Reading an interface: a nanobody on an iron-sulfur flavoprotein

How does a small binder hold a surface that is greasy in one place and crowded with charge in the next? That is the problem here. The target is an iron-sulfur flavoprotein from Pyrodictiaceae, and the sequence shown may be only one domain of it. The site combines an exposed stretch of strand, whose backbone can pair with a partner, with helices that carry acidic, basic and oily side chains close together. A binder has to satisfy the backbone, cover the oily patches and avoid setting like charges against each other.

The target sequence is: MGSVKVLGVNGSPRKYGNTFKMLWLALRGADDLGAETRLIHLYDYHLEPCMACYSDNLYECHFPKACPLYERGDKFRELAEAVLWADAIVFATPVYWFMASGKLKTFIDRLTALENMIYHTGRSLLDGKVAGVIAAGEEAGAANALSWMLLTLNMMGFHVPAWGAAYYHGRGDVLENEQATLDAYNVGVAVVRLVKALRGEHAGSEPWYRLDVRERVADLVEELRKIAEEEKEKARETRPWLL

The binder is a nanobody, a single antibody domain that makes contact mainly through three loops, CDR1, CDR2 and CDR3. Its residues are numbered sequentially along the chain. The starting sequence is: QVQLQESGGGLVQAGGSLRLSCAASGGTISINNLAWFRQAPGKAREFAAGIRLITDDTDYEDSVKGRFTISRDNAKNTMYLQMNSLKPEDTAVYYCAASKRILPPGEYRPESMDYWGKGTQVTVSS

Backbone model:
């Protein structure tokens, strides 16, 4: 028992863009409710596309069995350990062609190893976990990406709370959009609330969407501007062709 | 920016004990592994002890197993290295290091670390 454990999954290659910014705010929303939070950036890990072993033999794909892809330097095992640690996961993606990034889609496909444990032990390793979702894009497609993520995660056994989804459509900086930043923060609130409710620990009438945190979110936005600028400067070393 | 600050170094006689601390601040949400490295005079910086924050699994270099214990206090963002039965060979600058990536066992190498402290001197006299 103990604090709620919330994992943020950044599906963007950018550690300074709108996807990251919204995810960071969600994790601070969780942290403000006493959660222990962790953040992983999927593009920091080599991930191979799933080889569909499950389709050939229902019982072939399971965890913690070593996936053959690990011999190619694939790092799914380390990411799976983070998933197992978490009570709740906030998945954040840029909108690439009306959908999640290929990296996030690959990661979700690889979660089959955890879900498939229902056939090995009678219980999925995702059973009982909570999910929140974030999508950030320039013009359109965030609703499509979110809808797909919500359906997929629910069908993989995640609980999804009310207000557990947030999006941003815009070419500008999401930090200039008060409603988008408030919504992102509240994804973190919502997933923590649901974990507590499932544990029977939450009592009273505390709201699942907090309007009373606008000043708190404004302060966090100013802190995040500095963090994002630092991350953008580091990106000159890893993405010099873009900056 | 993540900053790591070591403390607790000093002079101790062989057979004695020291406890090192490493306080982490700034952007620590993205830190997934913490480690202690050490550098003896004239030698390369080498791994001593590490901890994976998601599992609390620990890993130790063979020469310190059973004598050193790594631990952490998540609420304080602080890592500790309890060093017992110290030997003159343990004399080194001890560095706190952190990685954004989740590292598998056996992959605590200097090139896997994203952030470093400035180090604290441990001197074990005979």
């Amino acid at each position: 028992m103990g604090s709620v454990k919330v994992l943020g999954v950044n599906g963007s290659p950018r550690k300074y863009g709108n996807t990251f910014k919204m995810l960071w705010l969600a994790l601070r929303g969780a942290d403000d409710l006493g959660a222990e939070t962790r953040l992983i950036h999927l593009y920091d890990y080599h991930l191979e596309p799933c080889m569909a072993c499950y389709s050939d033999n229902l019982y072939e794909c399971h965890f913690p069995k070593a996936c053959p892809l690990y011999e190619r330097g694939d790092k799914f095992r380390e990411l799976a350990e983070a998933v197992l640690w978490a009570d709740a996961i906030v998945f954040a993606t840029p909108v690439y062609w009306f959908m999640a990034s290929g990296k996030l889609k690959t990661f979700i496909d690889r979660l089959t190893a955890l879900e498939n444990m229902i056939y090995h032990t009678g219980r999925s390793l995702l059973d009982g976990k909570v999910a929140g979702v974030i999508a950030a894009g320039e013009e359109a497609g965030a609703a499509n990406a979110l809808s797909w993520m919500l359906l997929t995660l629910n069908m993989m056994g995640f609980h999804v709370p009310a207000w557990g989804a947030a999006y941003y459509h815009g070419r500008g900086d999401v930090l200039e959009n008060e409603q988008a930043t408030l919504d992102a923060y509240n994804v973190g609130v919502a997933v923590v609330r649901l974990v507590k409710a499932l544990r029977g620990e939450h009592a009273g009438s505390e709201p699942w969407y907090r309007l009373d945190v606008r000043e708190r979110v404004a302060d966090l936005v100013e802190e995040l501007r500095k963090i994002a600028e630092e991350e953008k400067e580091k990106a000159r070393e890893t993405r010099p062709w873009l900056l | 920016q993540v900053q790591l600050q070591e403390s607790g170094g000093g002079l101790v006689q062989a057979g004695g004990s020291l406890r090192l601390s490493c306080a982490a601040s700034g952007g620590t949400i993205s830190i997934n592994n913490l480690a202690w490295f050490r550098q003896a005079p004239g030698k390369a910086r080498e791994f001593a002890a590490g901890i994976r924050l998601i599992t609390d699994d620990t890993d130790y270099e063979d020469s310190v197993k059973g004598r050193f214990t790594i631990s952490r206090d998540n609420a304080k963002n602080t890592m500790y290295l309890q060093m017992n039965s110290l030997k003159p060979e343990d004399t080194a600058v001890y560095y706190c290091a952190a990685s954004k990536r989740i590292l598998p066992p056996g992959e605590y190498r200097p090139e896997s670390m994203d952030y470093w402290g400035k180090g604290t001197q441990v001197t074990v006299s005979s």

The structures and the verdicts on binding alike are computed: they are a prediction model's reasonable guesses, and nothing here has been measured.

In the starting model, CDR1 lies along the target's strand, where I29 pairs backbone to backbone with L39 and the side chain of N32 hydrogen-bonds to the backbone of L39. In CDR2, L53 touches R38, and I54 covers R38, E81, A82 and W85. In CDR3, I102 and P104 both rest on E78, while K100 forms a salt bridge with E231 but also sits near K15 and K234. This design is the first baseline. Each trial alters the current baseline, and a variant replaces it only if it is predicted to bind better.

Does the pair of swaps I102K and P104Y weaken or strengthen binding to the target? Weakens, and by a large margin in the prediction, so the baseline stands. Both residues are in CDR3. Before the swaps, I102 touches E78 and its backbone hydrogen-bonds to Y45, while P104 also lies against E78. With lysine and tyrosine in place, the model finds no placement it can trust, so no new contacts can be read. Two longer side chains may be too much for a close-fitting spot, but because they arrive together, neither can be singled out.

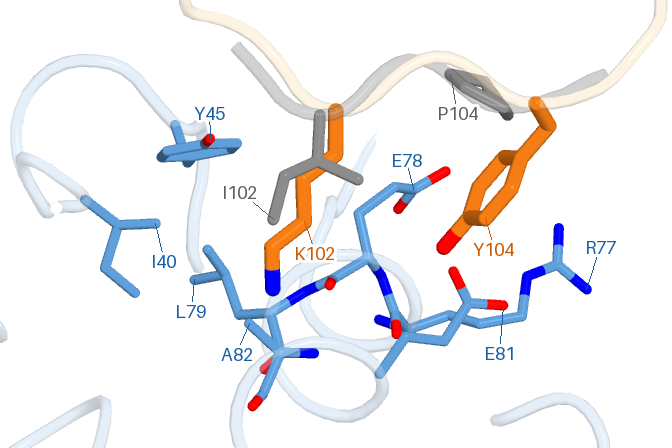
Close-up of I102K and P104Y laid onto the earlier design's pose, with the old side chains gray, the new ones orange, and target residues I40, Y45, R77, E78, L79, E81 and A82 blue. These views use one predicted model apiece and draw its polar contacts as dashes; the text goes by what most predictions agree on, which may be fewer bonds.

Would P104R make the binder better? Probably not; it looks much worse, and the baseline is kept. This trial changes position 104 alone. Proline is compact and rigid, and it rests on the target's E78. Arginine is long, flexible and positively charged, so an attraction to E78 might seem likely, yet the predicted complex loses its reliable placement. A likely reason is that the extra length does not fit where proline did.

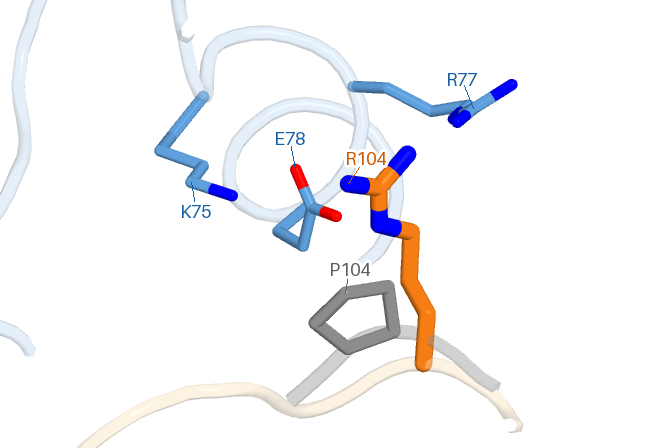
Close-up of P104R laid onto the earlier design's pose, with target residues K75, R77 and E78.

What is the net effect on binding when the baseline is altered to give the L53F, P104F variant? A large net loss in predicted binding, so the baseline is unchanged. L53 in CDR2 touches R38, and P104 in CDR3 touches E78. Phenylalanine is bulkier than either residue it replaces, and the model no longer positions the binder with confidence. Crowding is a fair inference, particularly at 104, but the pair does not show how much L53F contributes.

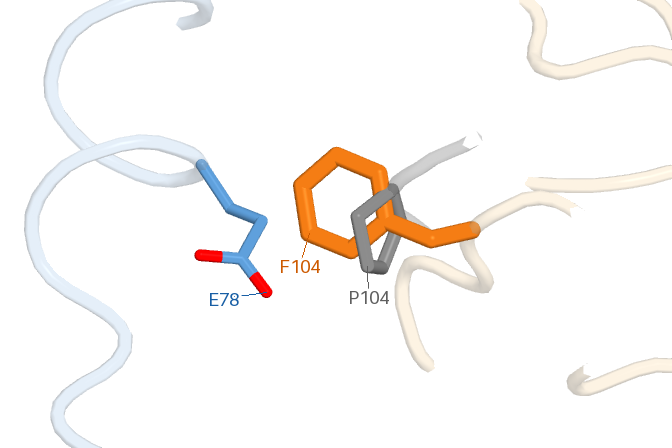
Close-up of P104F, with target residue E78.

Does I54H weaken or strengthen binding to the target? Neither; the prediction holds steady, and the baseline stays. In CDR2, I54 spreads over R38, E81, A82 and W85. Histidine keeps the last three contacts and gives up R38. Elsewhere, the binder's T55 now touches E81, while K100 loses its salt bridge with E231. Histidine is more polar than isoleucine but still large enough to cover much of the same patch, which may be why the balance barely moves.

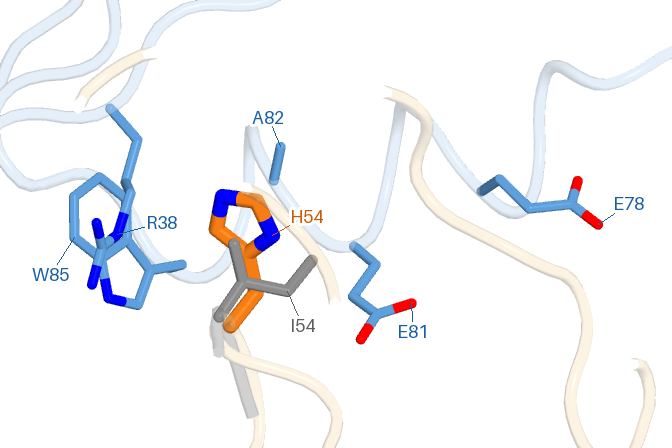
Close-up of I54H, with target residues R38, E78, E81, A82 and W85.

Would I54L and I102Y, made together, make the binder better? Probably not; the variant looks much worse, and the baseline remains. Leucine at 54 is a mild change, equally oily and about the same size. Tyrosine at 102 is a greater one, putting a large ring where isoleucine touched E78. The model has no dependable placement for the result. The larger change is the natural suspect, but this trial cannot separate the two.

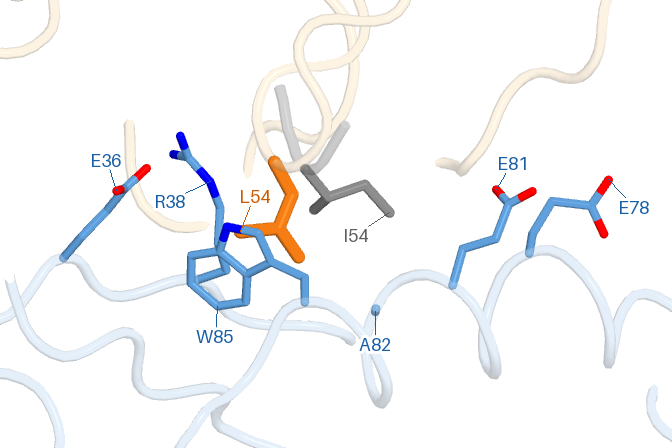
Close-up of I54L laid onto the earlier design's pose, with target residues E36, R38, E78, E81, A82 and W85.

What is the net effect on binding when the baseline is altered to give the N32Y variant? A large net loss in predicted binding; the baseline is kept. N32 sits in CDR1, and its side chain hydrogen-bonds to the backbone of L39 on the target's strand. Tyrosine is polar at its tip but far bulkier, and the confident placement disappears. The likely explanation is that the ring does not fit where the small amide did.

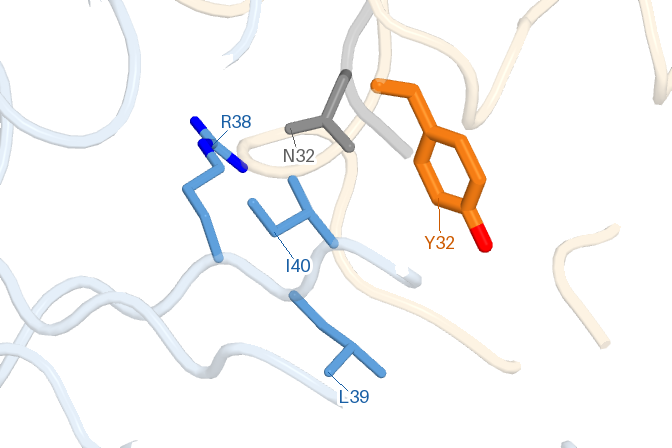
Close-up of N32Y laid onto the earlier design's pose, with target residues R38, L39 and I40.

Does I29Y weaken or strengthen binding to the target? Strengthens, according to the prediction, and this variant becomes the new baseline. I29 in CDR1 touches L27 and T37 while its backbone pairs with that of L39. Y29 keeps the backbone pairing, hydrogen-bonds to W24, and lies against W24, R28, T37 and L39. The binder's I31 also gains a backbone hydrogen bond to R38. In exchange, Q1 loses its bond to E230 and I54 its contact with R38. A broad ring with a polar tip probably suits this mixed patch better than isoleucine does.

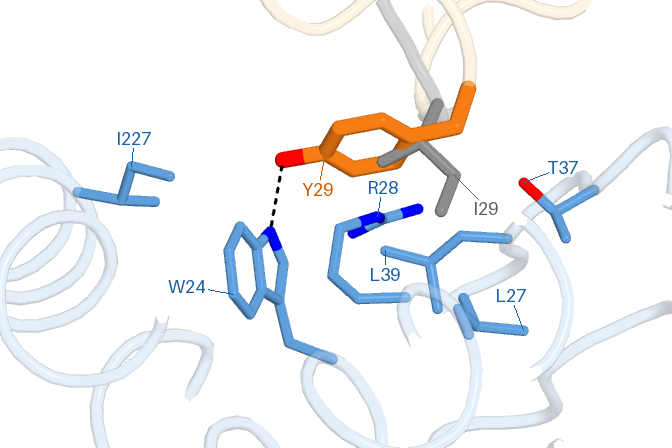
Close-up of I29Y, with target residues W24, L27, R28, T37, L39 and I227.

Would R101K, on the new baseline, make the binder better? Probably not; it looks unchanged, so the Y29 design stays the baseline. R101 in CDR3 touches both D44 and Y45. Lysine keeps the positive charge and the contact with D44 but loses Y45. Farther along the loop, the binder's E107 gives up a salt bridge with K75. These losses carry no clear predicted cost, and the contacts do not explain why.

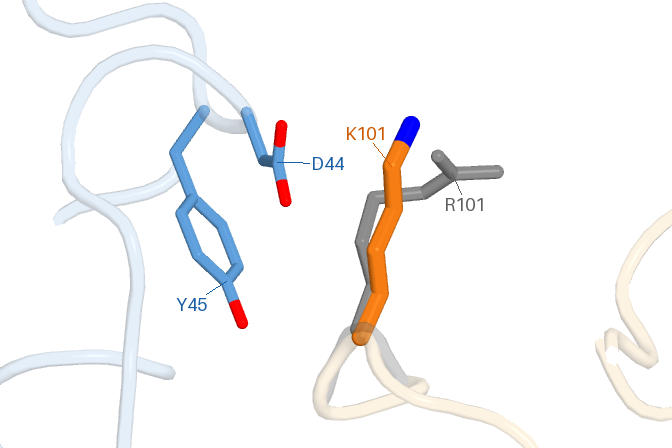
Close-up of R101K, with target residues D44 and Y45.

What is the net effect on binding when the baseline is altered to give the R101I variant? No net effect is predicted, and the baseline stays. Isoleucine has no charge, yet it still touches both D44 and Y45. The contact between P104 and E78 drops out of the model. Since an oily residue does about as well here as a charged one, the positive charge at 101 is probably not essential.

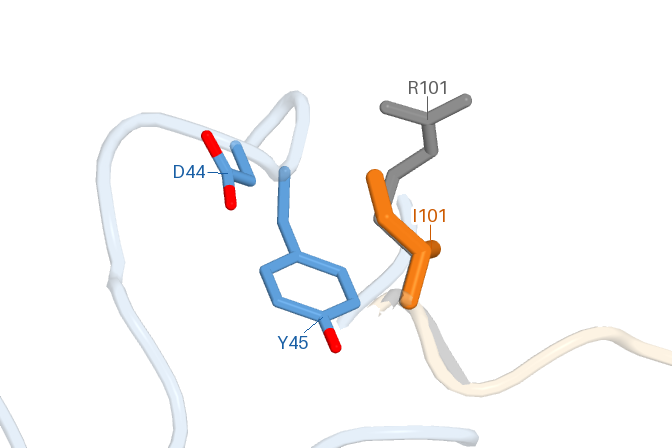
Close-up of R101I, with target residues D44 and Y45.

Does I102A weaken or strengthen binding to the target? Weakens, by a large margin in the prediction, and the baseline is unchanged. This trial tests position 102 alone. Alanine is still nonpolar but much smaller, so it removes most of the side chain that rested on E78. The backbone that bonds to Y45 is still present in principle, yet the model loses its confident placement. The inference is that the bulk of isoleucine matters here.

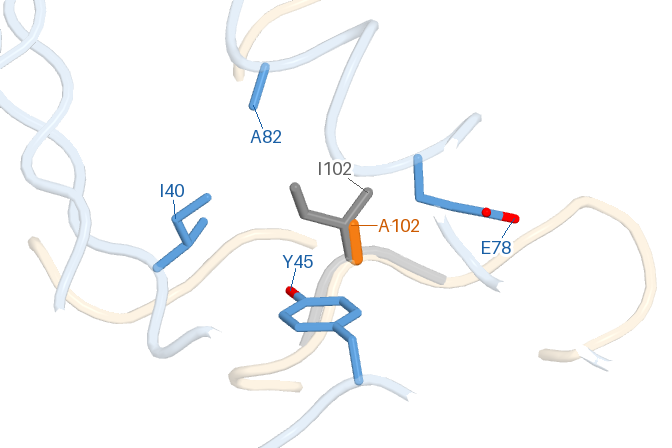
Close-up of I102A laid onto the earlier design's pose, with target residues I40, Y45, E78 and A82.

Would T28Y make the binder better? Probably not; it looks unchanged, and the baseline is kept. T28, in CDR1 next to Y29, makes only marginal contact with R38. Tyrosine lies against R38, and the backbone at 28 hydrogen-bonds to it as well. The added contact brings no predicted gain. Perhaps R38, which already has other binder residues around it, has little more to offer.

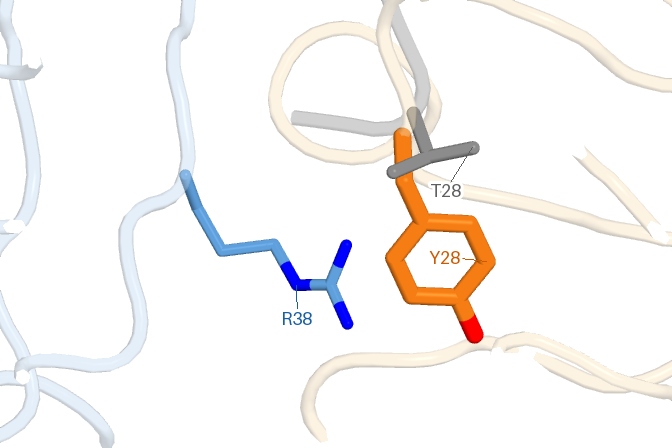
Close-up of T28Y, with target residue R38.

What is the net effect on binding when the baseline is altered to give the R52T variant? No net effect is predicted, so the baseline stays. R52 in CDR2 forms a salt bridge with E81. Threonine is short and uncharged, and it holds no lasting contact with the target. The binder's E107 also ends up near E78, a pairing of like charges. Losing a salt bridge might be expected to hurt, but the prediction shows no clear penalty, so this one probably adds little.

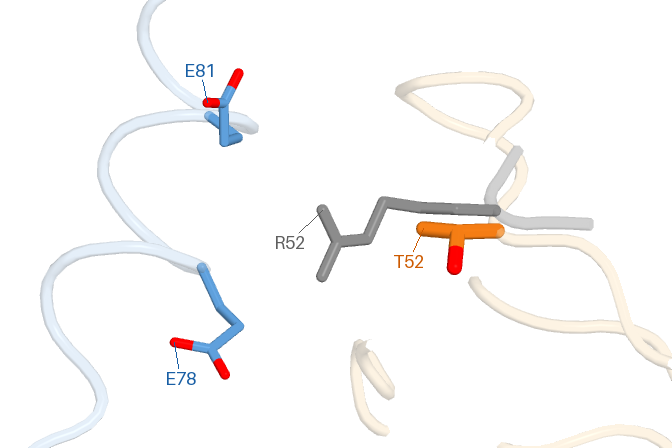
Close-up of R52T, with target residues E78 and E81.

Does N32D weaken or strengthen binding to the target? Weakens, again by a large margin in the prediction, and the baseline remains. Aspartate is almost the same size as asparagine, so bulk is an unlikely cause. What changes is chemistry: a neutral amide becomes a negatively charged group. The hydrogen bond to the backbone of L39 can no longer be read, because the placement is not reliable. This position seems to need asparagine's neutral polarity as well as its small size.

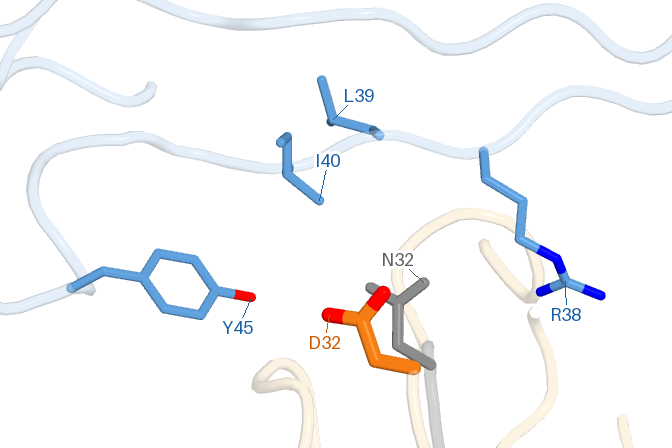
Close-up of N32D laid onto the earlier design's pose, with target residues R38, L39, I40 and Y45.

Would I54T and K100Q, made together, make the binder better? Probably, yes; the predicted gain is plain, and the double variant becomes the new baseline. In CDR2, I54 touches E81, A82 and W85, whereas the smaller T54 touches only A82. In CDR3, K100 sits near the like-charged K234, whereas the neutral Q100 hydrogen-bonds to K15. Relief from that repulsion is a plausible source of the gain, but the swaps come as a pair, so the credit cannot be divided.

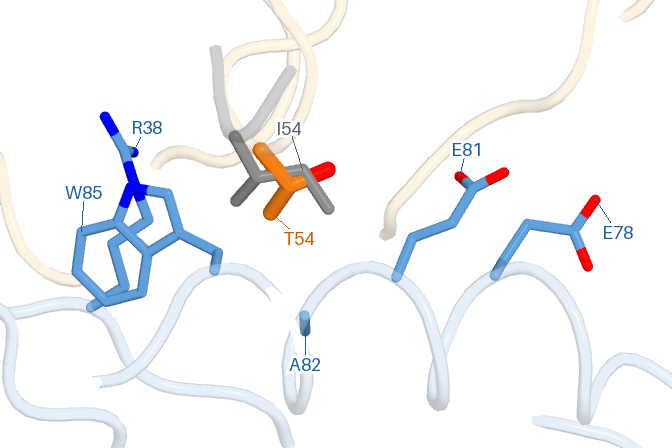
Close-up of I54T, with target residues R38, E78, E81, A82 and W85.

What is the net effect on binding when the baseline is altered to give the N33S variant? A net gain in predicted binding, and this variant becomes the baseline. N33 is in CDR1, but neither asparagine nor the smaller serine has a lasting contact with the target. Elsewhere, R101 touches Y45, which is favorable if anything, while D57 comes near E81, which is not. These contacts do not account for the gain, and any effect within the binder itself would be a guess.

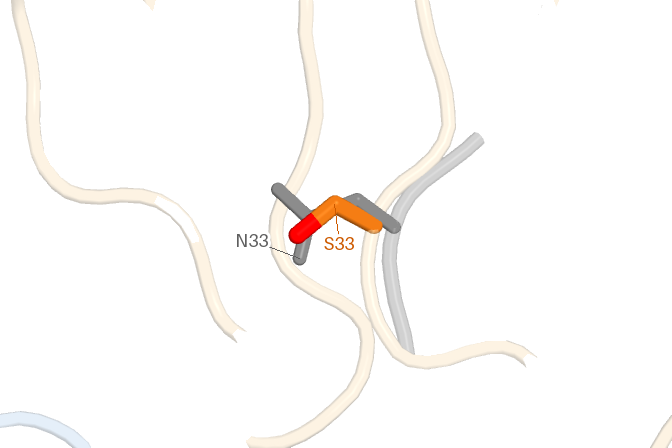
Close-up of N33S, with no target residue close enough to be drawn.

The overall best is therefore the design carrying I29Y, I54T, K100Q and N33S, predicted to bind far better than the starting one. Its sequence is: QVQLQESGGGLVQAGGSLRLSCAASGGTYSINSLAWFRQAPGKAREFAAGIRLTTDDTDYEDSVKGRFTISRDNAKNTMYLQMNSLKPEDTAVYYCAASQRILPPGEYRPESMDYWGKGTQVTVSS

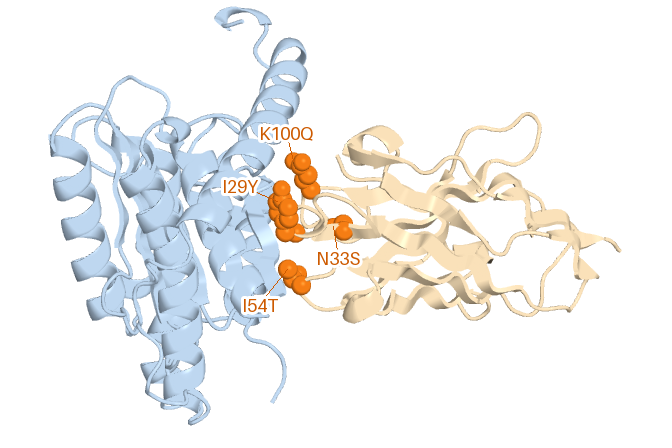
The whole final complex, with the target pale blue, the binder pale orange, and the side chains that differ from the start shown as orange spheres.

What does this target want from a binder? The predictions favor a CDR1 that follows the target's strand. Position 29 does well with a large aromatic residue that has a polar tip, able to reach W24, R28, T37 and L39 while its backbone pairs with L39. Position 32 should stay asparagine, since both a bulky ring and a negative charge are predicted to be very costly there.

In CDR3, keep isoleucine at 102, where cutting it back to alanine fails badly and the paired swaps to lysine and tyrosine fare no better. Keep the compact proline at 104: arginine alone is predicted to be much worse, and the larger aromatics fail too, though only in pairs. Near K15 and K234, a neutral polar residue at 100 looks preferable to lysine, with the caution that K100Q was tried only alongside I54T.

Other positions are more forgiving. Position 101 tolerates arginine, lysine or isoleucine, and 52 can lose its salt bridge without a clear predicted cost. Position 54 accepts histidine, and threonine in the winning pair; leucine is unresolved. Serine at 33 is favored for reasons the contacts do not show. Above all, avoid forcing bulk into the tight spots at 32 and 104, and do not assume that an extra contact, such as the one from T28Y, will improve predicted binding.